# Designing a minibinder against a Lewinellaceae hydroxylase family protein

The target is a biopterin-dependent aromatic amino acid hydroxylase family profile domain-containing protein from Lewinellaceae.

Target sequence: MFLKQEYNRYSPQDHETWSILFRRQRDTVVKSASAAYQDGYNKLAIDPDKIVQVETFNEVLRSYCGWTIRGVSGLVPNKEFFDMLINRQFPVTVFIRKREELDYAKQPDIFHDVIGHVPMLLNEVFVSFIVDFSRISRRYLHHPKAVDYLSRLYWFTLEMGLITEENKIKPYGGAIITSKDEINNIRSDISKKHQFDIWKLINTPIKLMIQTEYFIIQNYNQLFNSLKDLERILQEEFTPSPAV

Starting binder: MSEQEKKLFEALSKLDSYPTKEEIDAAVDHFVDIISSYTDTEEEFDKVLTQFIENGGDLRYAEEVFMRYQYRKRQ

All structures and binding outcomes here are computed predictions, not measurements.

## Helix 3 and its neighbours

The first mutant combines Thr50Ser and Ile53Ser in the binder's helix 3 with Val65Phe in helix 4. Thr50 hydrogen-bonds to the backbone of target Ile206, while Ile53 and Val65 rest on target Leu208. Predicted affinity decreases sharply. No reliable binding mode emerges, perhaps because serines cover this hydrophobic patch poorly or phenylalanine crowds it.

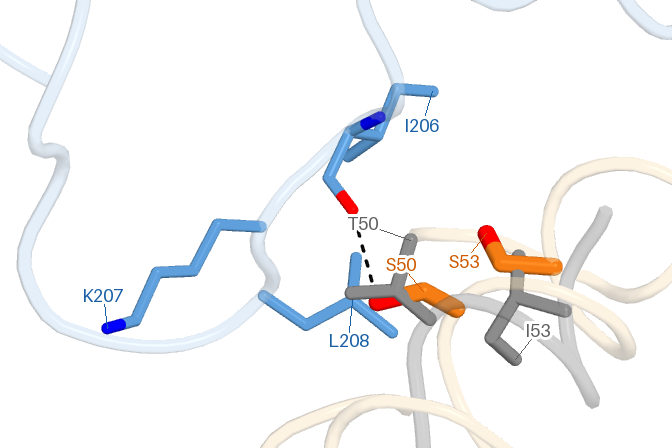
Thr50Ser and Ile53Ser near target Ile206, Lys207 and Leu208, with old side chains gray, new ones orange and target residues blue. The close-ups each come from a single predicted structure, whose polar contacts are dashed; only those that persist from model to model count as bonds in the text.

Next come Lys21Glu, Glu54Phe, Ala62Met and Glu64Leu. Lys21, in helix 2, contacts target Ser73, Phe95 and Gln107, among others. Glu54 pairs with target Arg152 but lies near the like-charged Asp148, Ala62 touches target Trp155, and Glu64 hydrogen-bonds to target Gln107. The mutant is superior by the score and becomes the best design so far. In a shifted pose, Glu21 bonds to the target's Gly74 backbone, Phe54 meets Asp148, Met62 grazes Leu208 and Leu64 meets Gln107. Relief of charge repulsion may help, but no edit is isolated.

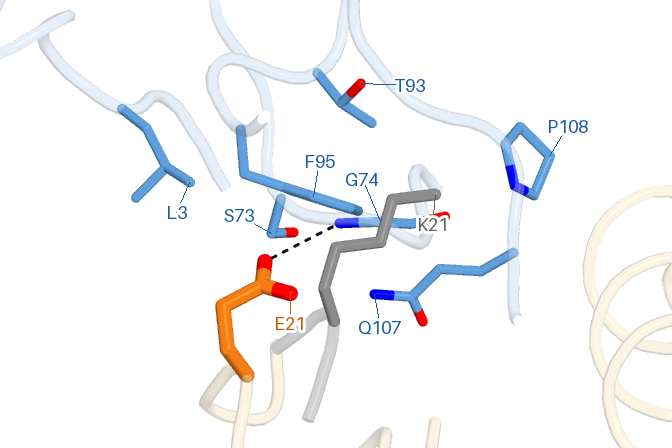
Lys21Glu near target Ser73, Gly74, Phe95 and Gln107.

Glu21Gly, Arg68His and Arg74Lys replace side chains that touch target Ser73 and Gly74, Lys106 and Gln107, and Tyr104, respectively. By the score, this mutant is far inferior. His68 and Lys74 still reach target Lys106 and Tyr104, but the binder moves and loses contacts with target Leu208 and Met209. Glycine may also loosen helix 2.

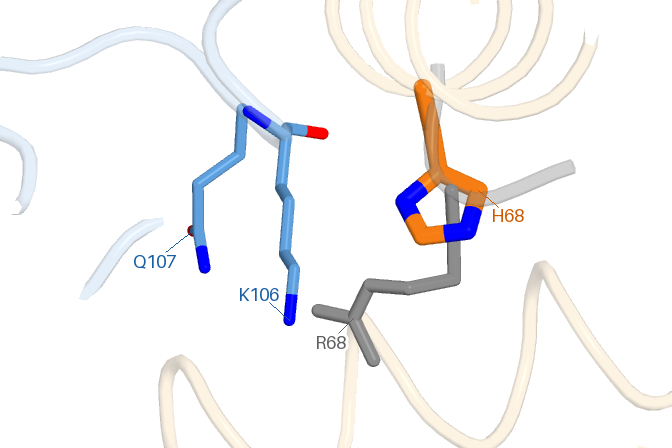
Arg68His beside target Lys106 and Gln107.

## The target's Ile206–Met209 loop

Leu15Glu, Thr50Ala, Gly56Val and Phe66Asn are tried together. Leu15 and Gly56, in binder loops, only brush target Leu75 and Pro144. Thr50 lies against target Ile206 and Leu208, and Phe66 against Leu208 and Met209. A large decrease in predicted affinity follows. The model cannot place the binder confidently, plausibly because small, polar asparagine cannot cover what the phenyl ring does.

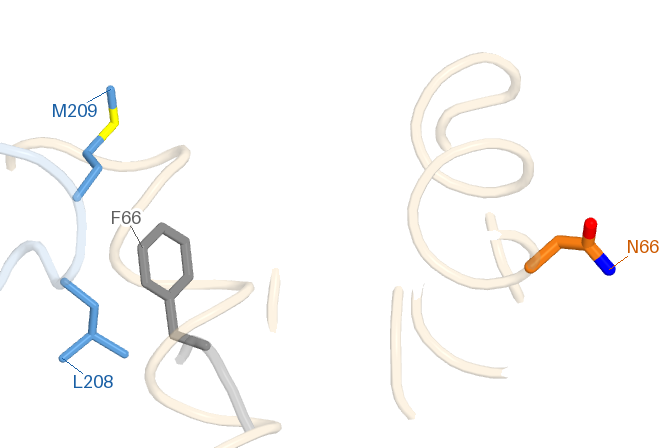
Phe66Asn, overlaid on the earlier pose, by target Leu208 and Met209.

Another mutant carries Asp46Glu, Ile53Leu, Asp58Leu and Glu63Met. Asp46 hydrogen-bonds to the backbone of target Leu208 and Met209, Ile53 and Asp58 make only glancing contacts, and Glu63 touches target Trp155 near the acidic Glu159. It is inferior by the score. The pose shifts, Leu53 reaches target Trp155 and Ile206, and Leu58 reaches Gly74 and Leu75. Glu46 keeps only the Leu208 bond, suggesting that the shorter aspartate fits this loop better.

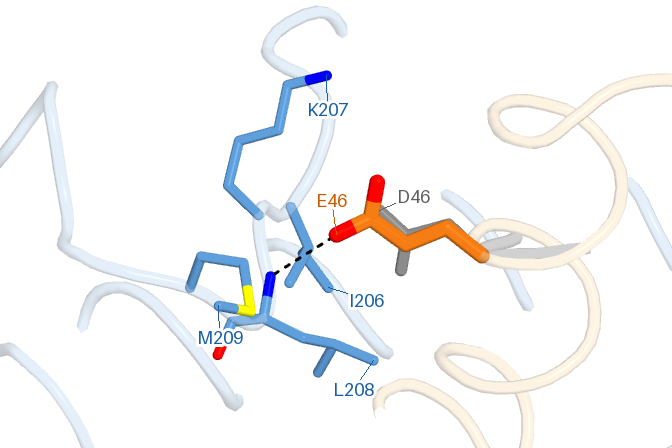
Asp46Glu by target Ile206 to Met209, with the old binder overlaid on the new pose.

## Helix 4 and the target's Glu101–Pro108 loop

Tyr18Ile, Glu42Ala and Tyr71Leu each shorten a side chain. Tyr18 touches target Pro77 and hydrogen-bonds to Glu80, Glu42 touches target Met209, and Tyr71 lies on target Glu101 and Lys106. Predicted affinity decreases greatly. In the altered pose, Leu71 meets target Tyr104 and Lys106, but Ile18 has no lasting partner and Ala42 little contact. Lost reach is a likely cause.

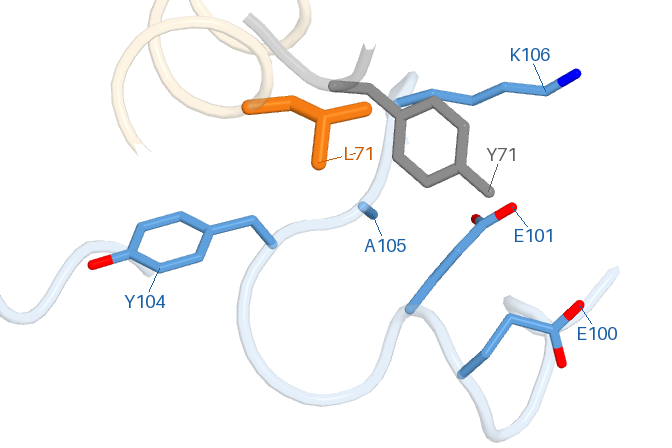
Tyr71Leu near target Glu101, Tyr104 and Lys106.

Tyr71Phe alone removes just the hydroxyl from the ring lying on target Glu101 and Lys106. The mutant is far inferior by the score, with no dependable pose. The hydroxyl may suit these charged surroundings, but Tyr71 shows no hydrogen bond to the target, so the contacts do not explain so large an effect.

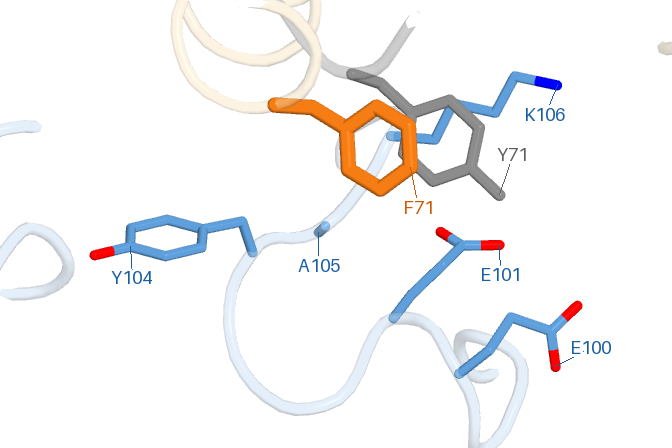
Tyr71Phe near target Glu101, Tyr104 and Lys106.

Leu64Thr changes a helix 4 residue resting on target Gln107. Predicted affinity increases, making this the best design so far. Thr64 keeps that contact, while binder Ile24 gains target Gly74 and binder Arg68 bonds to the target's Lys106 backbone. A smaller side chain probably lets its neighbours settle closer.

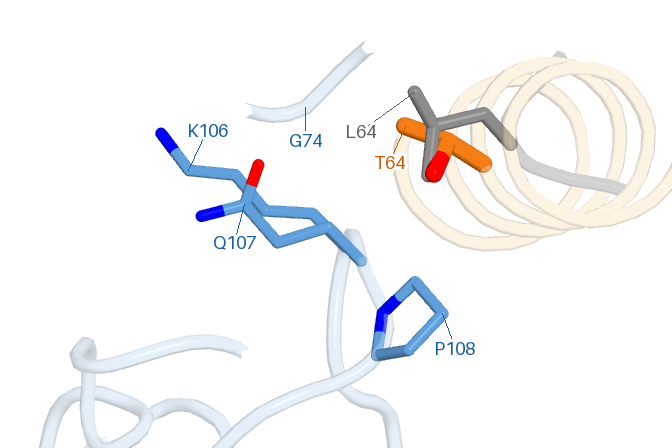
Leu64Thr near target Gly74, Lys106, Gln107 and Pro108.

Now consider Glu42Lys, Asp58Glu, Tyr71Lys and Arg74Gln. Glu42 touches target Met209, Asp58 bonds to the target's Val76 backbone, Tyr71 spans target Glu101, Tyr104 and Lys106, and Arg74 also rests on Tyr104. The score marks the mutant as much inferior. Its placement is uncertain, and given the effect of Tyr71Phe, losing the tyrosine may be enough.

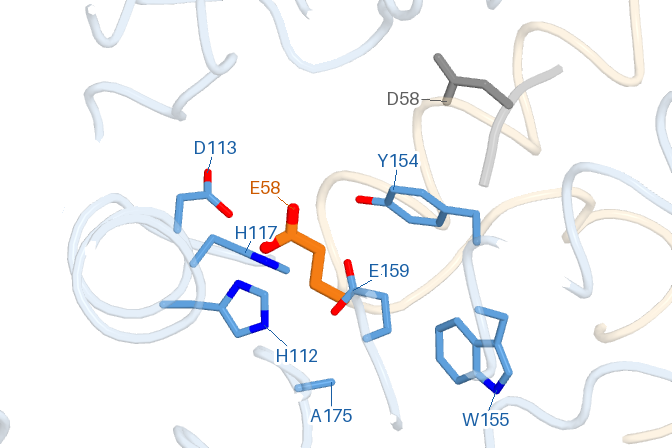
Asp58Glu, overlaid on the earlier pose, with target His112, Asp113, Tyr154 and Trp155.

Leu15Tyr, Asp46Ser, Phe66His and Tyr71Phe follow. Leu15 touches target Leu75, Asp46 and Phe66 hold target Leu208 and Met209, and Tyr71 covers the target's Tyr104 region. Predicted affinity decreases steeply. No credible complex forms, and since Tyr71Phe does this alone in an earlier design, the other edits cannot be judged.

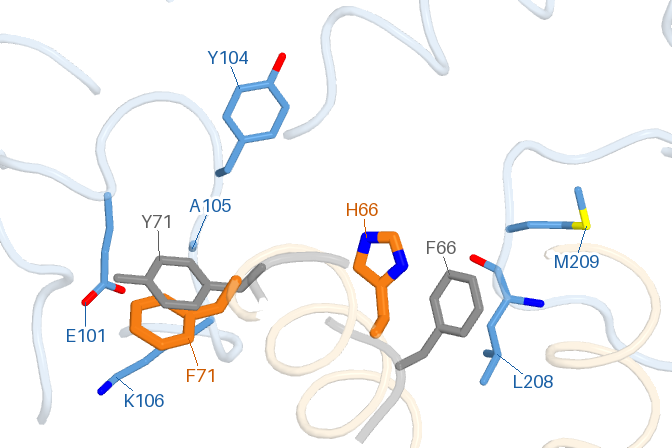
Phe66His and Tyr71Phe, overlaid on the earlier pose, near target Tyr104, Lys106, Leu208 and Met209.

## Helix 2 and the target's Ser73–Leu75 loop

Asp16Pro and Thr50Val accompany two reversions, Glu21Lys and Phe54Glu. Asp16 has no stable partner, Glu21 contacts target Leu3, Ser73 and Gly74, Thr50 touches target Leu208, and Phe54 touches target Ser151 and Ile206. This mutant is superior by the score and is carried forward. Lys21 meets target Phe95 and Glu54 regains its salt bridge to target Arg152, while Val50 makes little contact and Pro16 none that lasts. The salt bridge may contribute, and proline may stiffen its loop. The earlier gain evidently need not have come from Glu21 or Phe54.

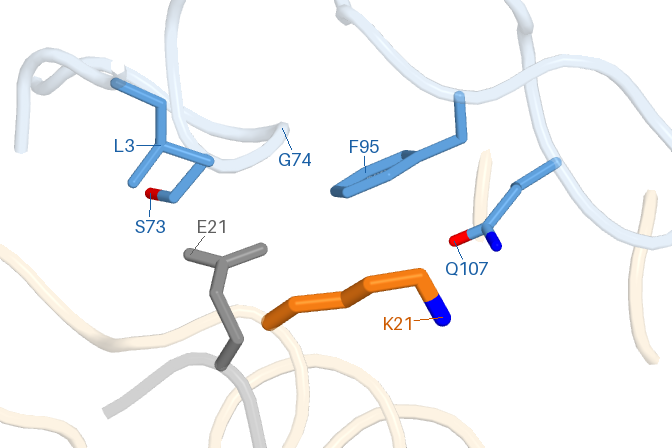
Glu21Lys near target Ser73, Gly74, Phe95 and Gln107.

The next edits are Ile24His, Asp25Asn and Ile53Arg. Ile24 covers target Ser73 to Leu75, Asp25 skims target Gln107, and Ile53 sits on target Leu208. Predicted affinity decreases by a wide margin. His24 bonds to target Gln107 and Arg53 to target Ser151, but these polar links probably fail to repay the lost packing on the two leucines.

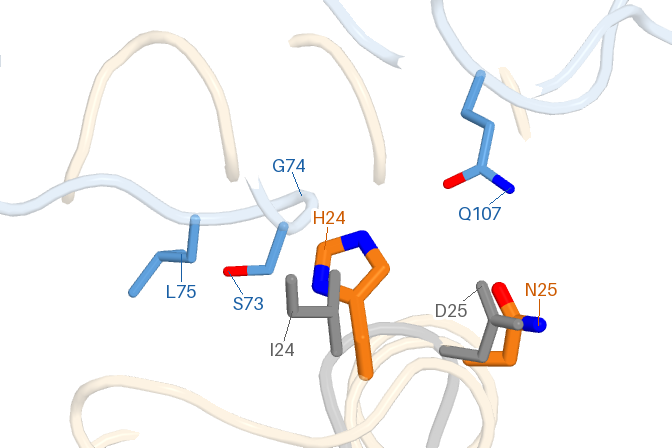
Ile24His and Asp25Asn near target Ser73, Gly74, Leu75 and Gln107.

## Contacts across the central helices

Lys21Arg, Asp46Tyr and Thr64Asp alter residues that respectively touch target Phe95, bond to the target's Leu208–Met209 backbone, and lightly brush the target's Gln107 region. The result is far inferior by the score. No convincing pose is found, possibly because tyrosine cannot reproduce aspartate's backbone bonds.

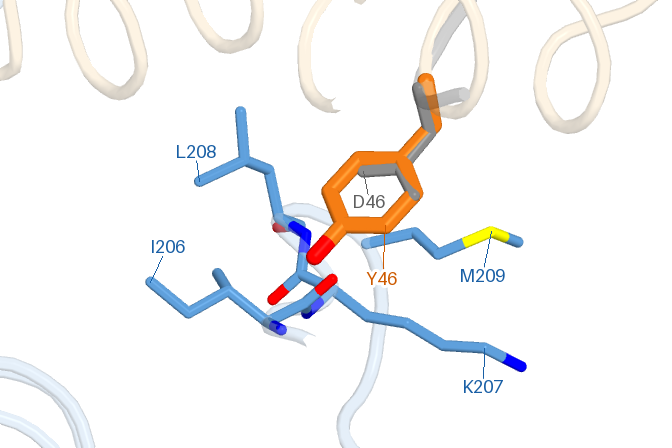
Asp46Tyr, overlaid on the earlier pose, by target Ile206 to Met209.

Val50Thr, Asp58Gln and Met62Ala change three lightly engaged residues, near target Ile206, Val76 and Leu208 respectively. Predicted affinity increases, and this becomes the best design so far. Thr50 and Gln58 hydrogen-bond to the backbones of target Ile206 and Val76, while Ala62 remains marginal. Polar groups suit exposed backbone, so both bonds may help, though neither is tested alone.

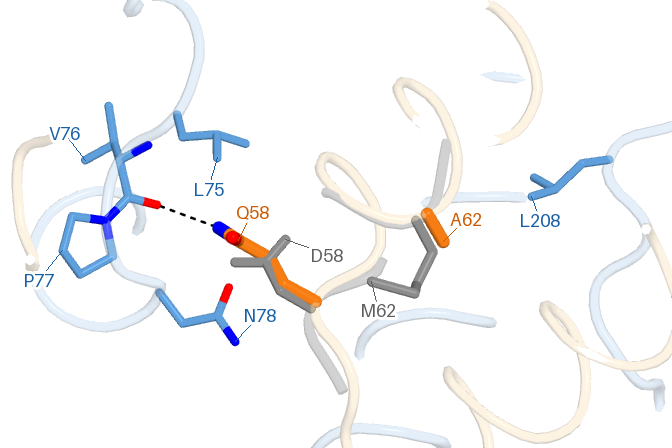
Asp58Gln and Met62Ala near target Leu75, Val76, Asn78 and Leu208.

Glu43Asp, Asp46Phe, Leu49Pro and Ala62Leu all face one target loop: Glu43 touches Met209, Asp46 bonds to the backbone, Leu49 lies on Leu208 and Ala62 grazes it. By the score, the mutant is greatly inferior. The binder shifts, and although Leu62 reaches target Trp155, Asp43 loses contact and Phe46 touches only target Lys207. The missing backbone bonds and a proline within helix 3 are both plausible causes.

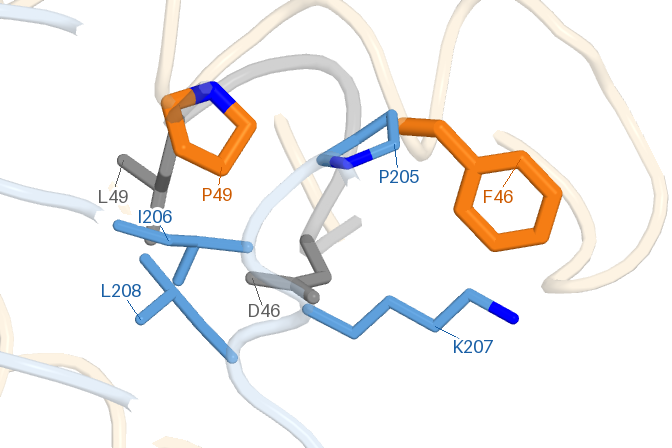
Asp46Phe and Leu49Pro by target Pro205 to Leu208, with the old binder overlaid on the new pose.

Tyr61Phe, Glu63Leu and Met67Lys lie in helix 4. Tyr61 touches target Leu75, Glu63 sits near target Glu159, and Met67 covers target Ala105, Gln107 and Pro108. Predicted affinity is essentially unchanged, so the edits are not kept. Phe61 retains its contact and Leu63 gains target Pro108 and Trp155, but Lys67 loses target Ala105 and binder Arg60 loses its bonds to target Gly74 and Thr93. Gains and losses may cancel.

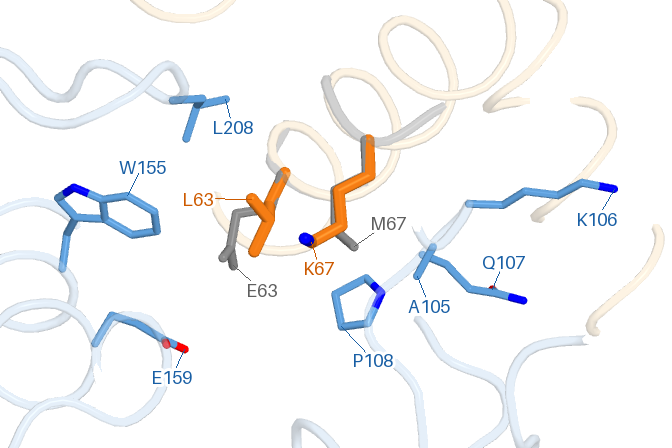
Met67Lys and Glu63Leu near target Ala105, Gln107, Pro108, Trp155 and Glu159.

## What the target asks of a binder

The best design overall is the Val50Thr, Asp58Gln and Met62Ala mutant: MSEQEKKLFEALSKLPSYPTKEEIDAAVDHFVDIISSYTDTEEEFDKVLTQFIENGGQLRYAETVFMRYQYRKRQ

It is far superior to the start by the score, with a confidently predicted interface. After the reversions, its net edits are only Asp16Pro, Asp58Gln and Glu64Thr.

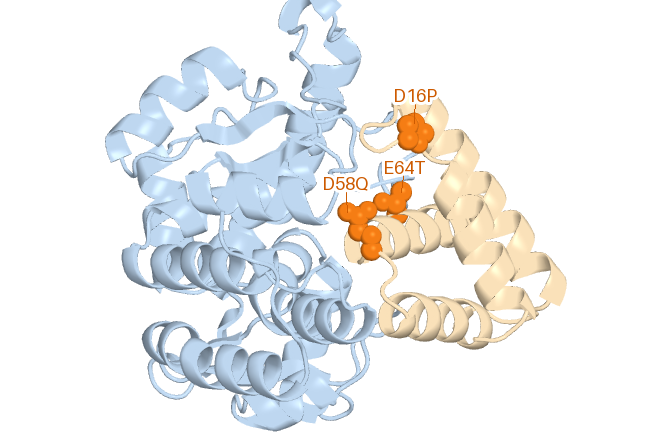
The final complex, with the target pale blue, the binder pale orange and side chains that differ from the start as orange spheres.

At the target's Ile206–Met209 loop, the predictions favor binder Asp46 and Thr50 for backbone hydrogen bonds, surrounded by hydrophobic Leu49, Ile53 and Phe66. At the target's Glu101–Pro108 loop, they favor binder Tyr71 with its hydroxyl, flanked by Arg68 and Arg74, and threonine over leucine at 64. Elsewhere, binder Tyr18 covers target Pro77, Ile24 covers Leu75, Gln58 bonds to the Val76 backbone, and Glu54 and Arg60 pair with target Arg152 and Asp113.

The predictions argue against replacing binder Asp46 or Tyr71, making hydrophobic contact residues polar, and putting proline inside helix 3. Only the preferences at 64 and 71 rest on single edits; the others are inferred from combinations.